# Mutating a minibinder against LolB

A tryptophan sits on one of LolB's strands, with leucine, tyrosine and phenylalanine side chains gathered nearby. That greasy patch lay at the heart of the site approached by a 64-residue, three-helix minibinder. This LolB is an outer-membrane lipoprotein from an unclassified gammaproteobacterium. Every structure and outcome here was computed, and none was measured in an assay.

Target: MKNYLILCCMFIASCMTMKSIDYNNKILERDTYFSSLDSWLITGRSYIKNEEFDVQSNFVWRYASDETELHLYGPFGINAIKLSASDKGIFINQNNNITSIDKNNHASQSILSWGKAYKSFNYWLLGLEDPNYPSKTIISEDGTISELNQRFWLVSYESYQWAGKVLIPKEIVLINDDFEIRIRVDSWRT

Starting binder: SKELFAYFVLIYYIFFGDDGELSEEAVKFLIEIFSSQLGGNSEKYEEKFYKFFFKRLERSRERQ

The tryptophan is LolB's W61. Each round mutated the binder and compared the result with the incumbent, the best design so far.

## Round 1: Y7->H, L10->Y, I14->E

Predicted engagement by this variant waned sharply. H7 gained a hydrogen bond to LolB's S57, but Y10 lost leucine's contacts with the target's F179 and I181. E14 put a carboxylate against LolB's W61 and F121, a plausibly costly place for a charge.

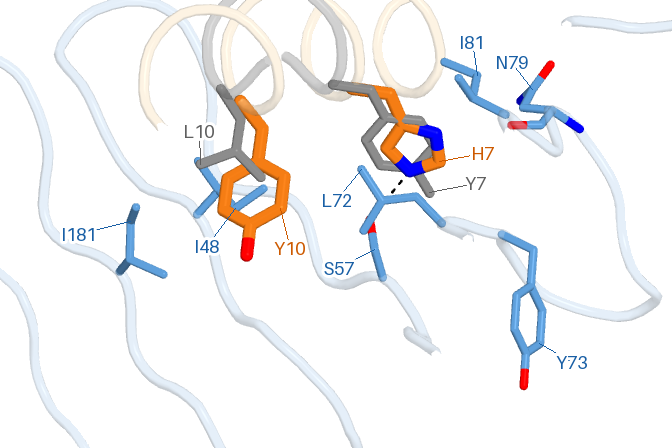
Y7->H and L10->Y near LolB's I48, S57 and L72, with old side chains gray, new ones orange and target residues blue. The close-ups each come from a single predicted structure, whose polar contacts are dashed; the discussion ignores those that don't recur across predictions.

## Round 2: I14->W, F29->V

Computationally, this binder bound about as well as the incumbent, which stayed. W14 kept the backbone hydrogen bond to LolB's Y118 and reached further, to F59, L70 and I183, suggesting room to spare. The smaller V29 let go of the target's S108.

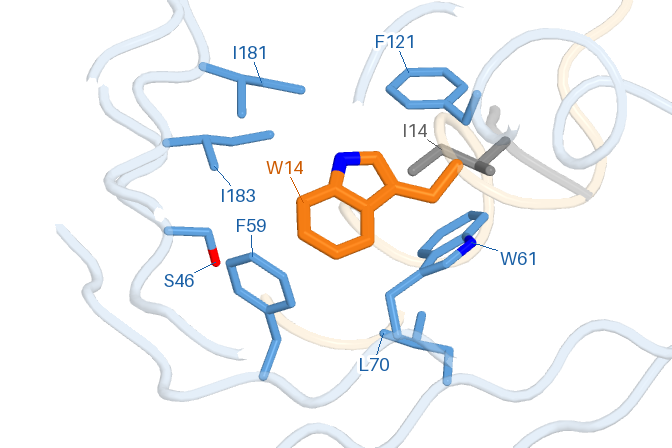
I14->W among LolB's F59, W61, L70 and F121.

## Round 3: F8->L, I14->V, R63->W

Predicted affinity held steady, and the mutations were dropped. V14 still met LolB's W61, Y118 and F121. L8 lost the target's I81 and W63 gave up a salt bridge to D177, without evident net cost.

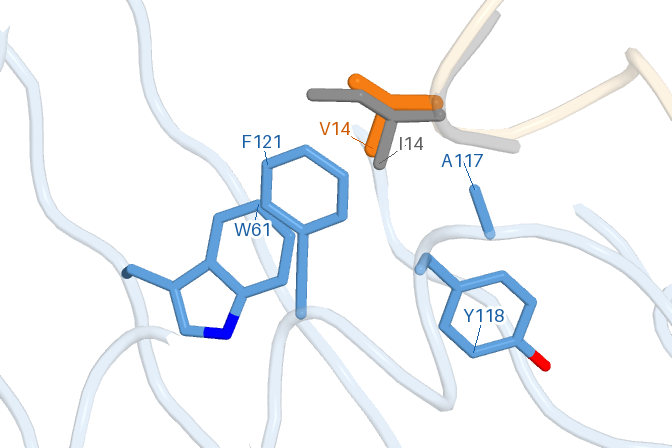
I14->V beside LolB's W61, Y118 and F121.

## Round 4: I14->Y, F15->D, D18->E

The prediction was a steep decline from the incumbent. F15 had nestled among LolB's W61, L70, L83 and Y118. In a shifted pose, D15 paired with the target's R151 and Y14 moved to W153, while E18 made no lasting contact. Vacating the hydrophobic patch probably hurt.

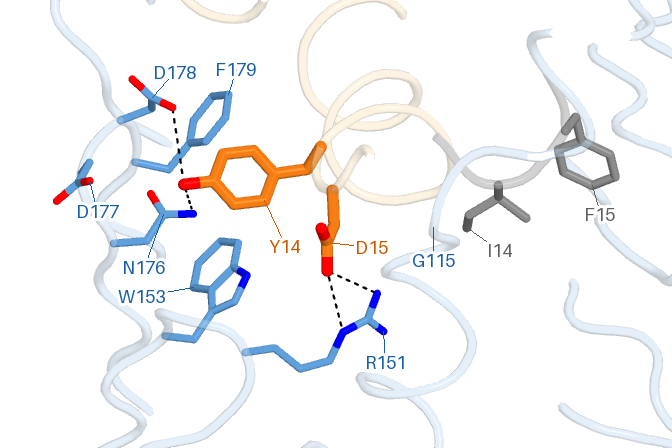
I14->Y and F15->D near LolB's R151, W153 and N176, with the old binder laid onto the new pose.

## Round 5: Y7->Q, Y13->F, G17->L

Modelled engagement weakened. Q7 kept tyrosine's contacts with LolB's L72 and I81, while L17 only brushed the target. F13, lacking a hydroxyl, lost the hydrogen bond to LolB's D178, one possible cause of the decline.

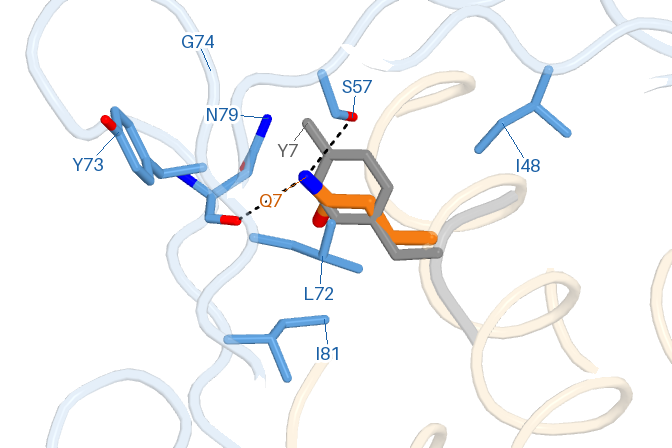
Y7->Q near LolB's L72, N79 and I81.

## Round 6: I14->R, F15->V, Q37->H

This variant was computed to bind comparably to the incumbent and was not kept. R14 formed a salt bridge with LolB's D178, while V15 took over position 14's contacts with W61, Y118 and F121. That handover may have made the charge tolerable. H37 preserved a hydrogen bond to the target's T99.

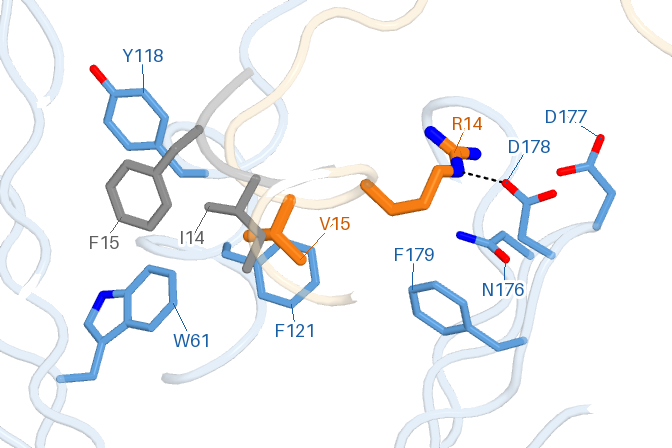
F15->V and I14->R near LolB's W61, Y118 and D178, with the old binder laid onto the new pose.

## Round 7: L10->R, F29->Y

Expected affinity fell. Y29 added contacts with LolB's I101 and N105. R10 hydrogen-bonded to the target's S46 and S57 but left F179 and I181, and polar bonds may have been poor payment for that nonpolar packing.

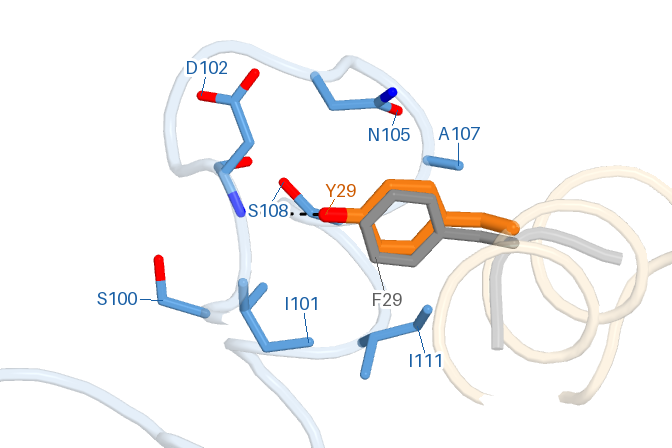
F29->Y beside LolB's I101, N105 and I111.

## Round 8: F52->G, R63->H

Predicted binding slipped below the incumbent's. G52 lost the ring that had rested against LolB's E52 and F53, and H63 lost the bridge to D177. That bridge also vanished in round 3 without net harm, casting suspicion on glycine, which tends to destabilize helices as well.

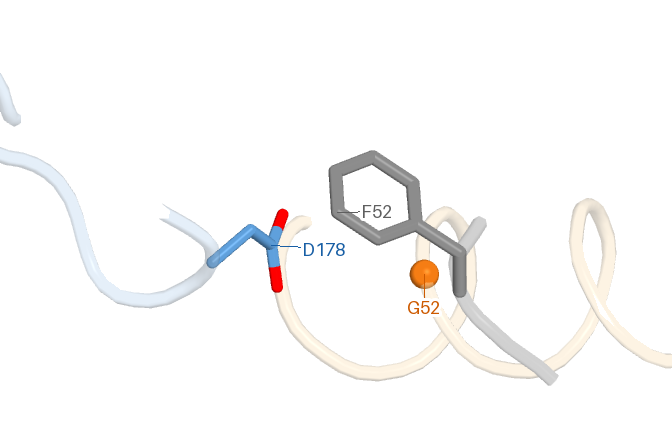
F52->G near LolB's D178, with the old binder laid onto the new pose.

## Round 9: Y13->W, I14->K, F29->Q

Computed engagement dropped steeply. The pose shifted, with W13 leaving LolB's D178 and F179 for the W61 patch, where K14 retained only Y118. Q29 still touched the target's A107 and I111. The rearrangement of helix 1 was a likely culprit.

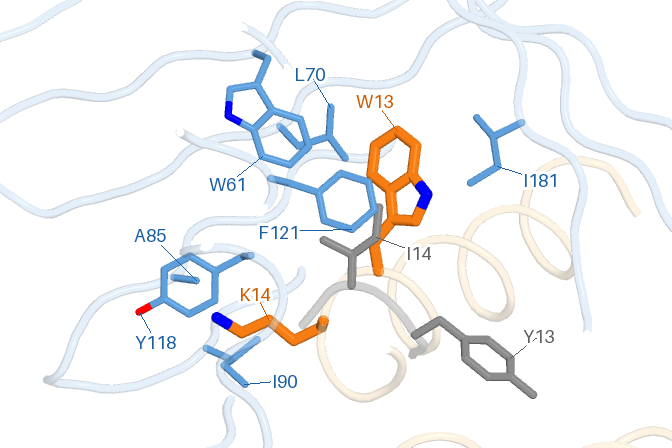
I14->K and Y13->W near LolB's W61, Y118 and F121.

## Round 10: Y7->Q, E47->K, R56->A

Computationally, this binder outdid the incumbent and replaced it, carrying all three mutations forward. Q7 hydrogen-bonded to LolB's S57 while staying against L72 and I81. K47 made no lasting contact, and A56 surrendered salt bridges to the target's E52 and D178, though the binder's K51 now paired with E52. Y7->Q had also appeared in round 5's decline, so it could not simply take the credit.

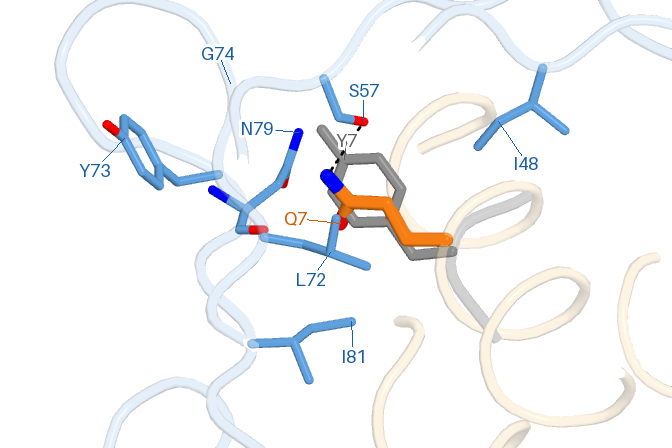
Y7->Q near LolB's S57, L72 and I81.

## Round 11: A6->K, L10->N, F52->L

Predicted affinity declined sharply. K6 traded LolB's F53 for a hydrogen bond to the D54 backbone, N10 lost I181, and L52 moved from N50, E52 and F53 to F179. Polar side chains probably suited this greasy face of helix 1 poorly.

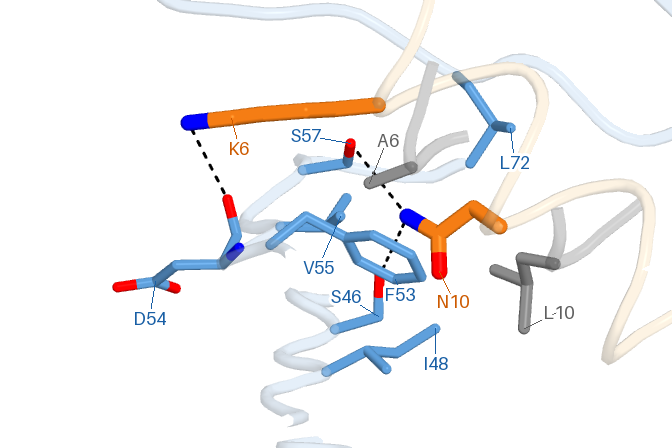
L10->N and A6->K near LolB's I48, F53 and D54.

## Round 12: V9->L, D18->S, F52->M

The forecast for binding fell far below the incumbent's. L9 lost LolB's F179, S18 lost aspartate's salt bridge to R151, and M52 left the F53 region for D178. Any of these losses could have contributed.

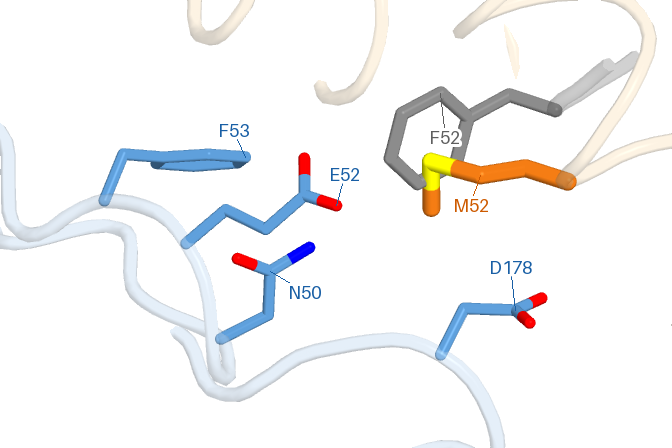
F52->M near LolB's N50, E52, F53 and D178.

## Round 13: F5->D, K51->R, K55->E

Modelled engagement waned. D5 set a charge against LolB's F53, where a ring had been. R51 lost the salt bridge to the target's E52, and E55 brought a like charge close to that glutamate, probably adding repulsion.

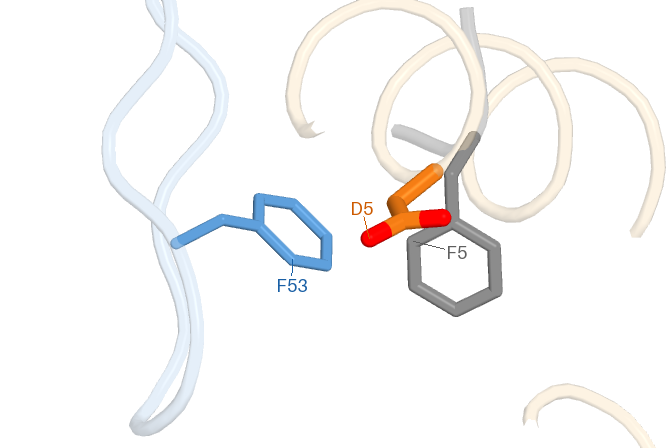
F5->D beside LolB's F53.

## Round 14: E3->L, Q37->K

This variant was computed to bind better and became the incumbent, keeping both mutations. L3 lay against LolB's V55 and S57, where glutamate had reached only V55. K37 added contact with the target's I92 and hydrogen bonds to Q94 and T99. Both seemed to fit more closely, though neither was tested alone.

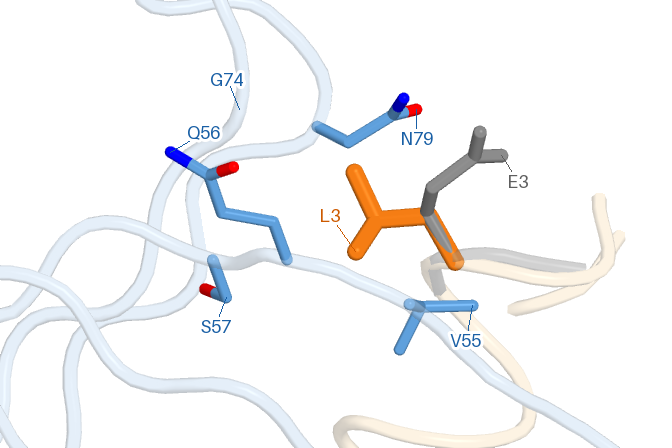
E3->L beside LolB's V55 and S57.

## Round 15: L4->F, L10->Y

Expected affinity dropped sharply. F4 met the same LolB residues as leucine, N79 and I81. Y10 gained a hydrogen bond to the target's S46 but lost F179, and the binder's I14 and F16 lost backbone bonds to A117 and K116. The bulkier ring may have unseated helix 1.

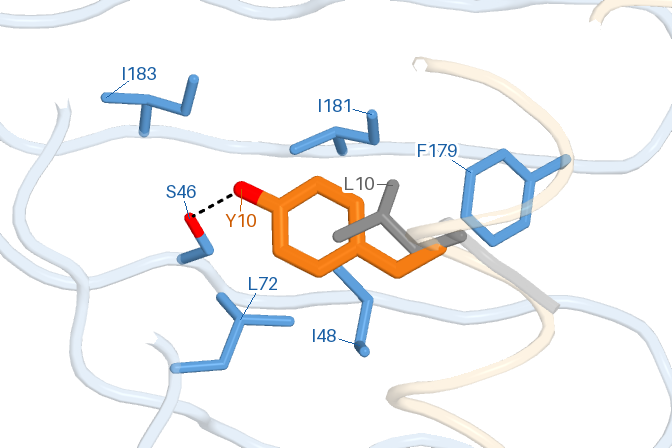
L10->Y among LolB's S46, I48, L72 and F179.

## Round 16: L3->E, Q7->Y, L22->F

The prediction was weaker binding than the incumbent's. Restoring E3 gave up contact with LolB's S57, and restoring Y7 removed the hydrogen bond to it. F22 swapped the target's S110 for W114. The result fitted a useful role for L3 and Q7 without isolating either.

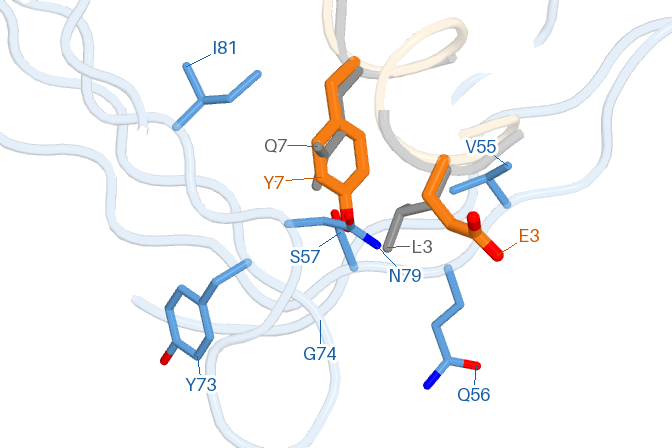
Q7->Y and L3->E near LolB's V55, S57 and I81.

## What LolB wants from a binder

The best design came from round 14, carrying E3->L, Y7->Q, Q37->K, E47->K and R56->A. It had a confidently modelled interface and was predicted to bind far better than the start.

Final binder: SKLLFAQFVLIYYIFFGDDGELSEEAVKFLIEIFSSKLGGNSEKYEKKFYKFFFKALERSRERQ

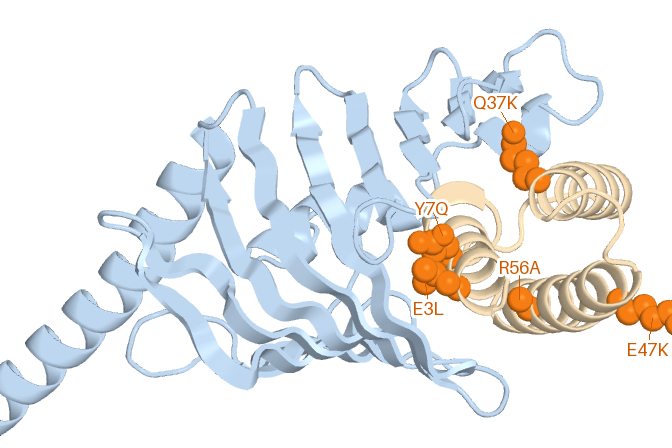
The whole final complex, with LolB pale blue, the binder pale orange and side chains that differ from the start as orange spheres.

The predictions favored a largely hydrophobic helix 1. Binder L10 fitted against LolB's I48, L72, F179 and I181, and every variant replacing it with tyrosine, arginine or asparagine declined. Binder positions 14 and 15 covered the target's W61 and Y118. Valine or tryptophan was tolerated at 14, and arginine when V15 filled in. Binder F16, L22 and helix 2 covered the target's I111.

Around that core, the favored design had leucine at 3, glutamine at 7 for LolB's S57, tyrosine at 13 for D178, lysine at 37 for Q94 and T99, and phenylalanine at 52 near N50 and E52. Because mutations came in groups, these preferences remain inferences. The predictions argued against charges on the hydrophobic patches, acids near the target's E52, and replacing the binder's L10 or F52.